# Designing a minibinder for Spizellomyces BLOC-1 subunit 7

The target is subunit 7 of biogenesis of lysosome-related organelles complex 1 (BLOC-1), from Spizellomyces. The site is mostly helical and rich in leucine, with polar and charged residues among the hydrophobic ones.

Target sequence: MSSPSTTPPVLLTPTLLPLLTHLDIQTLALRTTQSELYTEIEHLSAELQLLHATTTPPIDPQTLAASQNRLALLKKRITNMQGVLKGISDRVGRCENMLAGQTPR

The binder is a two-helix protein of 92 residues.

Starting design: KEESKEELTFARELIELIRRLNRLLRRLANRVKKLGKIAAALAALVAAMASPSGPDGPSVEEVKEFIKEAKKELEEDEEEEEEEERRRRRRR

Predicted structure:
């Protein structure tokens, strides 16, 4: 009775769940934006290839390769970020499960 | 010759688009990093609250302050992104 519970999870659940929900919403929004950017980068890579095929004289091969490499690096950065976002979502889900374990069933 | 001039202009615009994409992805990576830090700190807080040895866990006021700071950081990032998008569109 004299032991003040410093952080009883039940009392803090209504405060923590909105923050966890906010993180989920922002994570989903970032994944959606990144998927759109991934598609745009693939479109730019295809347009660059088309430009190369239709210009006279063709684009310098070193310039073409450097540009395609830059686009490939951007796609890889998106893939890496999506992996991090999945990790964030998994961590948030575990926190939600821990908080829900106080009121199971 | 006119097509050659037009093709050089398009190539420069394409290079500028790639540069803008790189800046946007760097900004998105910073947001992902901030979300990761907040999620990790929140997970540590939740674990401390649930710890069986937790008489040394954080107080209710410490938890509320952390939540307030985390919400403020999340809202500041959203406002910065919206303001920068408005500036880009107005520049045209």
């Amino acid at each position: 009775m004299s032991s003040p519970s410093t952080t009883p999870p039940v009392l803090l659940t209504p405060t923590l769940l909105p923050l966890l929900t906010h993180l989920d919403i922002q994570t989903l929004a970032l994944r959606t934006t990144q998927s759109e950017l991934y598609t745009e980068i693939e479109h730019l890579s295809a347009e660059l290839q088309l430009l190369h095929a239709t210009t006279t004289p063709p684009i310098d091969p070193q310039t073409l390769a450097a540009s395609q490499n830059r686009l490939a690096l951007l796609k890889k950065r998106i893939t890496n970020m999506q992996g991090v976002l999945k990790g964030i979502s998994d961590r948030v889900g575990r926190c939600e499960n821990m908080l829900a374990g106080q009121t199971p069933r | 010759k006119e097509e050659s001039k037009e093709e050089l202009t398009f190539a420069r615009e394409l290079i500028e688009l790639i540069r803008r994409l790189n800046r946007l992805l760097r900004r998105l990576a910073n947001r992902v990093k901030k979300l990761g830090k907040i999620a990790a700190a929140l997970a540590a807080l939740v674990a401390a609250m649930a710890s069986p040895s937790g008489p040394d866990g954080p107080s209710v006021e410490e938890v509320k302050e952390f939540i307030k700071e985390a919400k403020k950081e999340l809202e500041e990032d959203e406002e910065e992104e919206e303001e920068e998008e408005r500036r880009r569109r107005r520049r045209r």

All structures and outcomes here are model predictions, untested by experiment. Each variant is made from, and compared with, the best design so far, called the baseline. Mutations are always in the binder, and target residues are identified as such.

## The flanks of the interface

What happens with I18T and G57A? I18 rests against target R70, while G57 sits in a loop with no lasting target contact.

Result: The calculation sees little difference, and the baseline stays. T18 still meets target R70 and A57 makes no contact, so a smaller, more polar residue seems tolerated at 18.

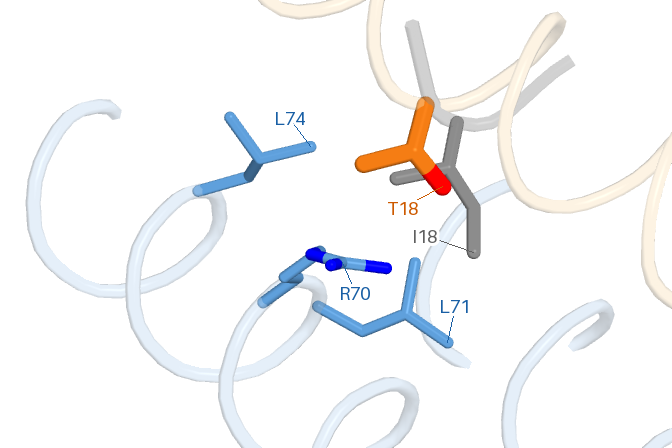
I18T beside target R70, L71 and L74, with the old side chain gray, the new one orange and target residues blue. The close-ups each come from a single predicted structure, whose polar contacts are dashed; only those that persist from model to model count as bonds in the text.

How do E3P and K71E fare? Neither E3, near the chain's start, nor K71, in helix 2, holds on to the target.

Result: The pair is expected to enhance affinity and becomes the baseline. E71 lies against target L19 and hydrogen-bonds to target H22. P3 makes no contact, so E71 is the likelier contributor, though it is not tested alone.

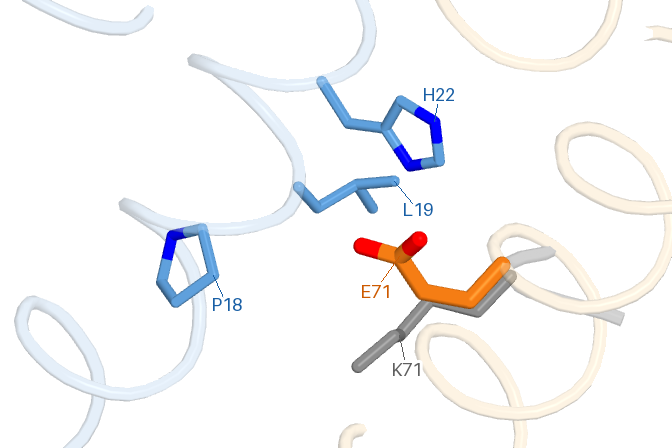
K71E with target P18, L19 and H22.

Does E85K matter? It reverses a charge in helix 2, at a position without steady target contact.

Result: Predicted affinity is about the same, and the baseline stands. K85 does not engage the target either.

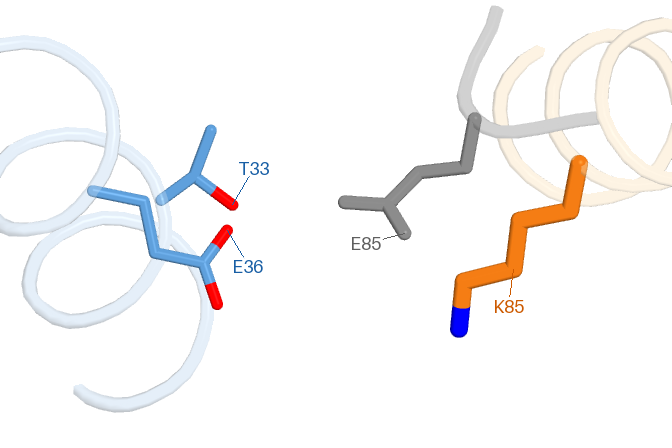
E85K with target T33 and E36.

## The central patch and the polar face of helix 2

What do V32S and A50Q do? In helix 1, V32 nestles against target M81, V84 and L85, while A50 grazes target M98 and Q102.

Result: This variant is expected to be a weaker binder and is dropped. S32 and Q50 only brush the target. Serine is probably too small and polar for the hydrophobic patch, although Q50 may share the blame.

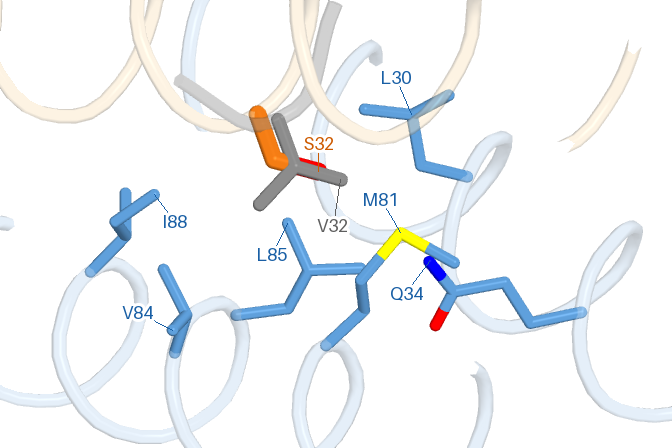
V32S among target M81, V84, L85 and their neighbors.

What about V60G with E78Y? In helix 2, V60 touches target T7, and E78 hydrogen-bonds to target H22 and Q26.

Result: The calculation disfavors the pair. G60 loses its contact, and Y78 merely skims target Q26 without the hydrogen bonds. Either loss could explain it.

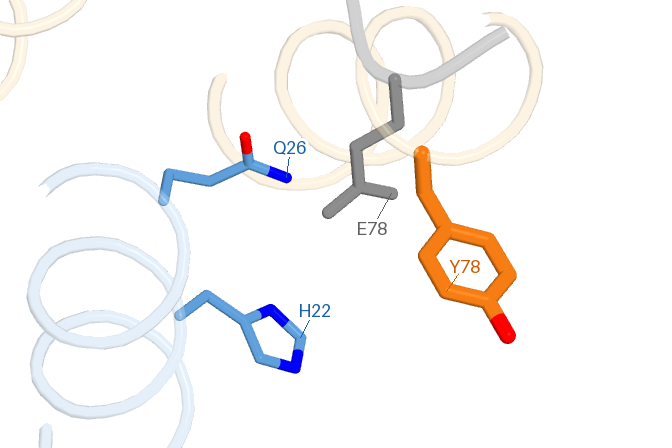
E78Y with target H22 and Q26.

How do V32I and D77N compare? V32 sits on the patch at target M81, V84 and L85, and D77 in helix 2 has no steady partner.

Result: The combination is computed to be favorable and is carried forward. I32 keeps the patch, perhaps filling it better with its extra carbon, and N77 hydrogen-bonds to target Q26. Elsewhere, binder E81 gains a hydrogen bond to target T33, and binder R88 a salt bridge to target E36.

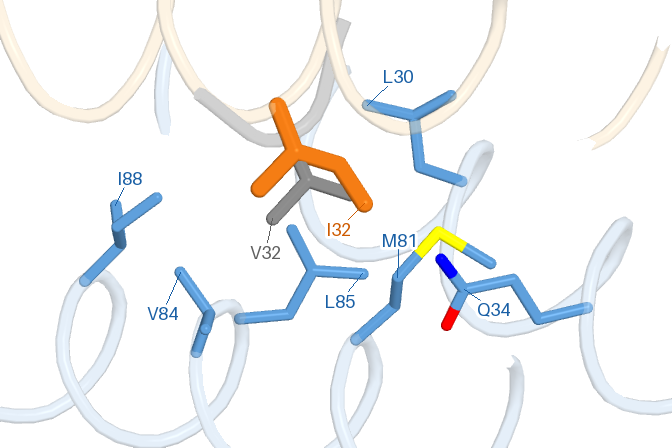
V32I among target M81, V84, L85 and their neighbors.

## Along the two helices

What follows from M49N and R88L? M49, late in helix 1, lies against target P9, L12 and L16. R88, late in helix 2, forms salt bridges with target E36 and E40 and touches target L37.

Result: The pair is expected to reduce affinity sharply and is discarded. N49 reaches only target T7 and L12, and L88 keeps only target L37. Lost hydrophobic coverage and lost charge pairing may both contribute.

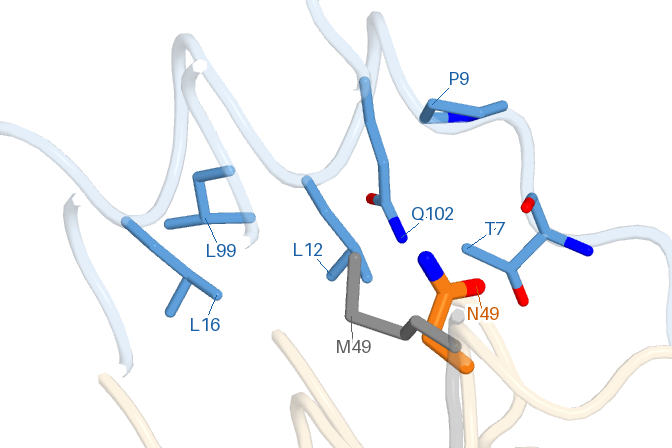
M49N with target T7, P9, L12 and L16.

Can the binder take L21W and E78L? L21 in helix 1 contacts target L74, and E78 hydrogen-bonds to target H22.

Result: This is computed to be highly unfavorable, and the baseline remains. The model cannot place the binder reliably, so explanations are guesses: tryptophan may crowd the interface, and leucine's side chain cannot hydrogen-bond.

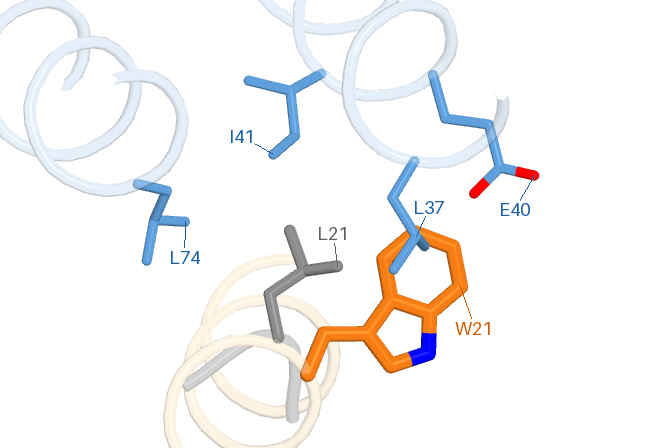
L21W, laid onto the baseline's pose, with target L37, E40, I41 and L74.

What is the effect of L45G with E78Q? L45 in helix 1 has no steady target contact, whereas E78 bonds to target H22.

Result: The calculation strongly disfavors this variant. Q78 retains the hydrogen bond, but binder F66 loses contact with target L19. Glycine may destabilize helix 1, though the loss of charge at 78 could also matter.

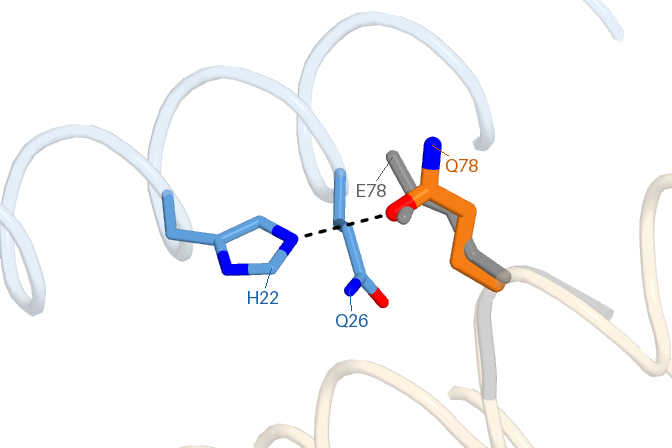
E78Q with target H22 and Q26.

And R26K with L35K? In helix 1, R26 just reaches target R77, while L35 leans on target Q26 and L30.

Result: A much weaker binder is expected, so neither mutation is kept. No dependable binding arrangement emerges. R26K is conservative, so the charge placed at hydrophobic position 35 is the likelier cause.

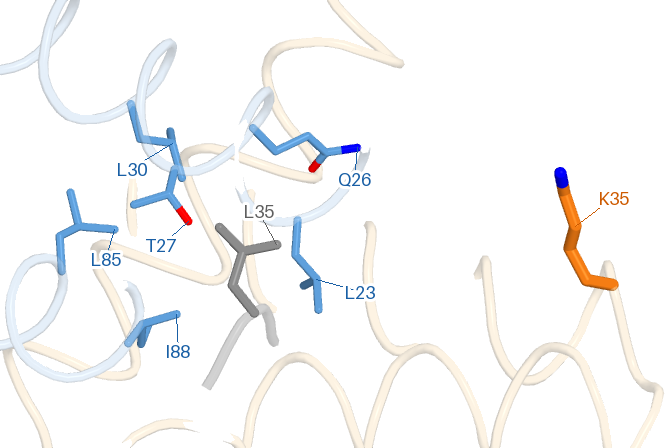
L35K, laid onto the baseline's pose, with target L23, Q26, T27 and L30.

How do A47Q and A70V fare? A47 in helix 1 grazes target M98, and A70 in helix 2 sits against target L19.

Result: The pair is computed to be unfavorable and is set aside. Both positions keep their contacts, but the binder shifts and its E71 loses the hydrogen bond to target H22. Valine may be too bulky here.

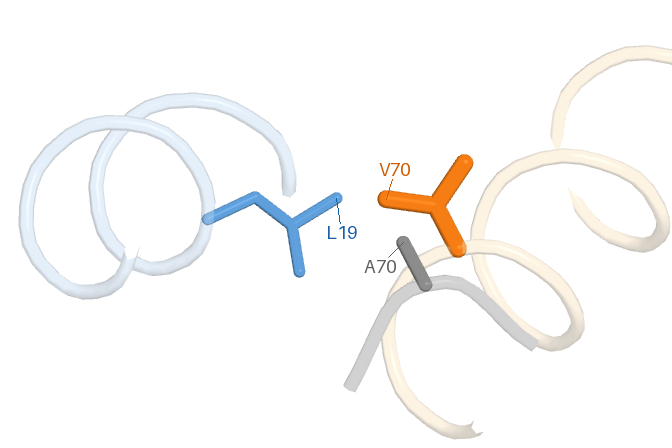
A70V with target L19.

## Around target R70 and Q26

What does N22E do alone? N22 in helix 1 hydrogen-bonds to target R77.

Result: It is expected to enhance affinity and joins the baseline. E22 forms a salt bridge with target R70 and rests on target L74. A negative charge probably suits this arginine-bearing surface, especially with binder R19 also near target R70.

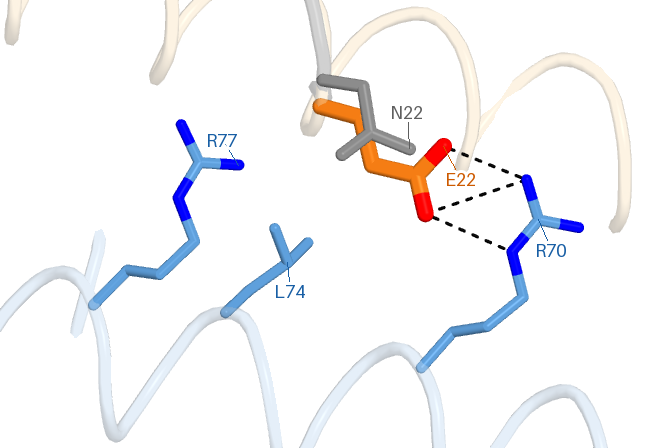
N22E with target R70, L74 and R77.

What if N77D restores the original aspartate? In the current baseline, N77 only brushes target Q26.

Result: The reversion is expected to reduce affinity, so N77 stays. D77 makes no steady contact, and binder L74 loses its packing and backbone hydrogen bond with target Q26. The neutral amide seems to support neighboring contacts, which suggests it contributed to the earlier gain alongside V32I.

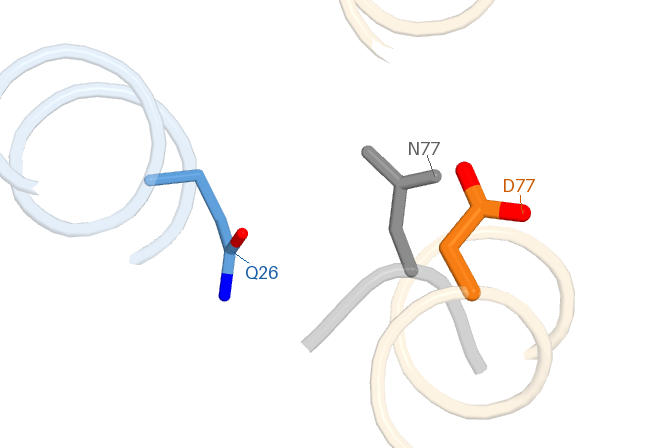
N77D with target Q26.

## The leucine-rich stretch and the target's C-terminal region

How does L35V compare? L35 now touches target L23, Q26 and T27.

Result: The calculation has no clear preference, and L35 remains. V35 meets target Q26 and L30, so a smaller hydrophobic side chain appears sufficient.

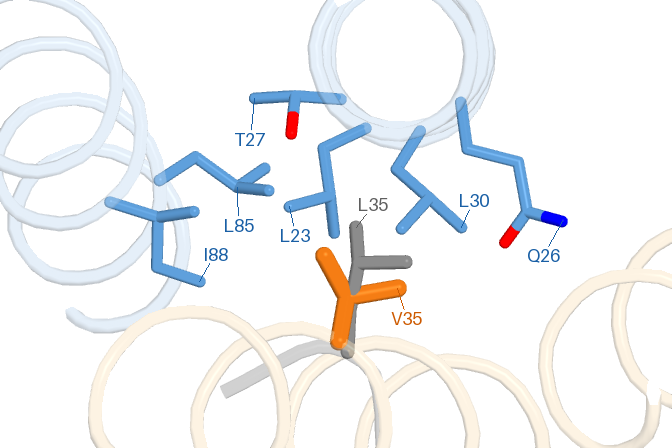
L35V with target L23, Q26, T27 and L30.

What about L42Y and A50L? L42 in helix 1 lies on target L19 and L20, and A50 skims target P9 and M98.

Result: This variant is expected to be a weaker binder and is not kept. Yet Y42 adds contact with target L23 and a hydrogen bond to the backbone of target L16, while L50 settles on target M98 and Q102. Losses elsewhere, including binder L28 against target M81, may outweigh these gains.

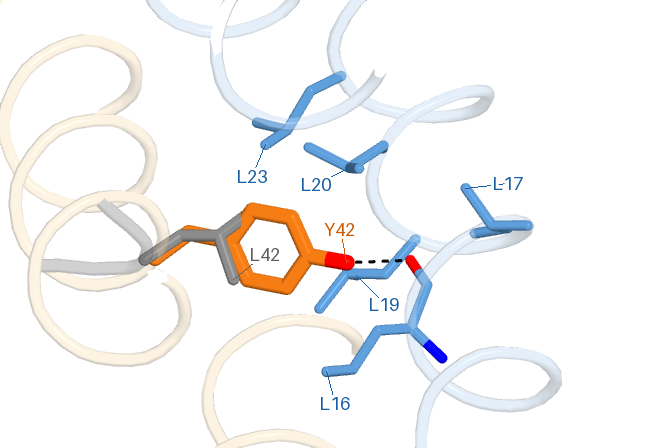
L42Y with target L16, L17, L19, L20 and L23.

What happens with I38L and A70D? I38 in helix 1 contacts target L23, and A70 contacts target L19.

Result: The calculation disfavors the pair heavily. L38 keeps its partner, but D70 loses hold of target L19. A charge facing leucine is the more plausible problem, though the mutations are not separated.

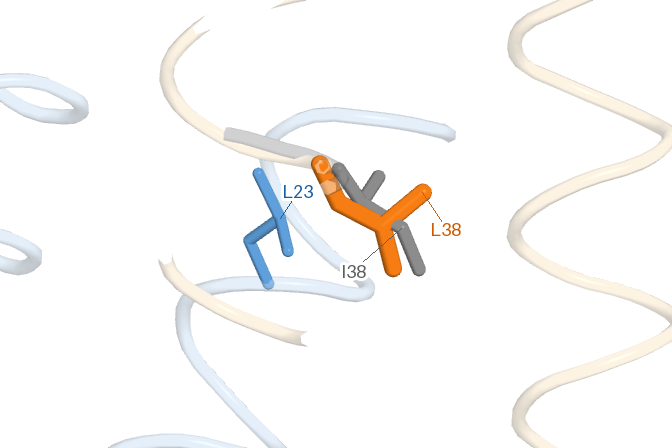
I38L with target L23.

Does R26D change how L35V fares? R26 lightly touches target R77, and L35 meets target L23, Q26 and T27.

Result: Predicted affinity hardly moves, and the baseline holds. V35 sits as it did alone, and D26 forms a salt bridge with target R77. That bridge apparently adds little, perhaps because it is exposed to water.

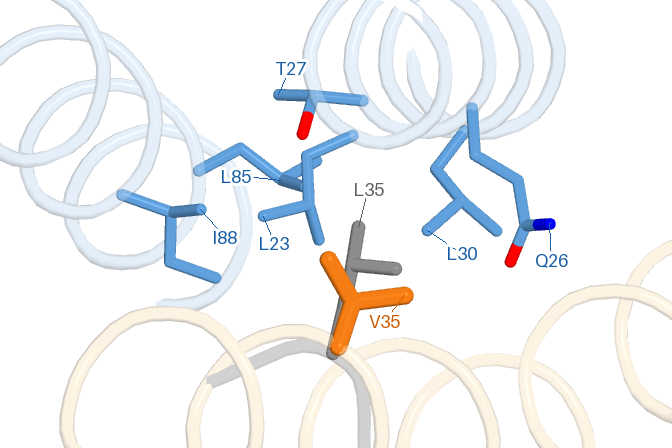
L35V, here paired with R26D, beside target L23, Q26, T27 and L30.

What does A70F do by itself? A70 faces target L19.

Result: It is computed to be unfavorable, so alanine stays. F70 still touches target L19, but binder F66 no longer does, and binder I38 loses target L23. Together with the valine and aspartate variants, this suggests room only for a small, uncharged side chain.

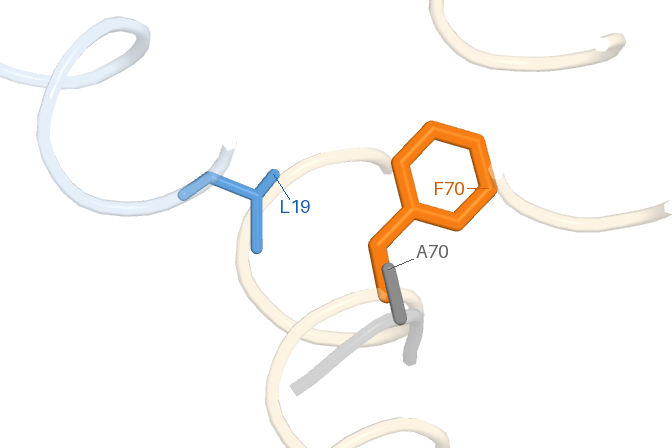
A70F with target L19.

What about A50V? A50 makes only glancing contact with target P9 and M98.

Result: The calculation rates it about level with the baseline, which is retained. V50 rests on target P9 and Q102, but the added contact brings no evident benefit.

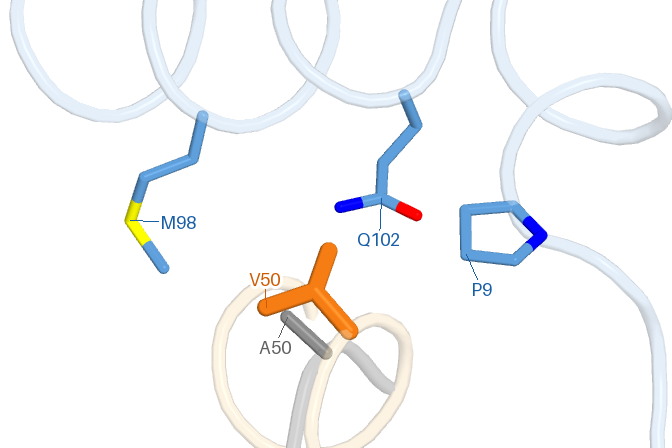
A50V with target P9, M98 and Q102.

## What this target wants

The best design carries E3P, N22E, V32I, K71E and D77N. It is expected to be a much stronger binder than the start, and its interface is modelled with confidence.

Final design: KEPSKEELTFARELIELIRRLERLLRRLANRIKKLGKIAAALAALVAAMASPSGPDGPSVEEVKEFIKEAEKELEENEEEEEEEERRRRRRR

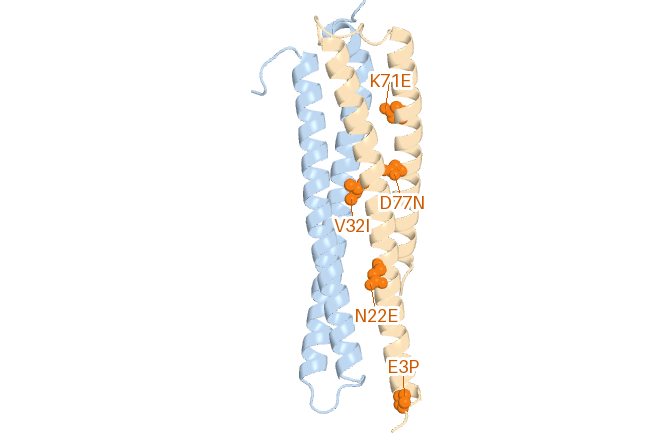
The final complex, with the target pale blue, the binder pale orange and side chains that differ from the start as orange spheres.

The predictions favor a long hydrophobic stripe on binder helix 1. F10, L14, L17, L25, L28, I38, L42 and V46 supply much of it, though most are not varied here. Within that stripe, the favored design has isoleucine at 32 against target M81, V84 and L85, and methionine at 49 against target P9, L12 and L16. Leucine or valine serves at 35. On helix 2, position 70 is best left as alanine against target L19.

Around this core, the predictions favor matched polar partners: binder E22 with target R70, binder E71 and E78 with target H22, neutral binder N77 near target Q26, and binder R88 with target E36.

The calculations argue against polar or charged residues at binder positions 32, 35, 49 and 70, bulky aromatics at 21, 42 and 70, and glycine within the helices, although most of this evidence comes from paired mutations. An extra contact or salt bridge does not by itself raise predicted affinity, so each is best judged by what happens to the rest of the interface.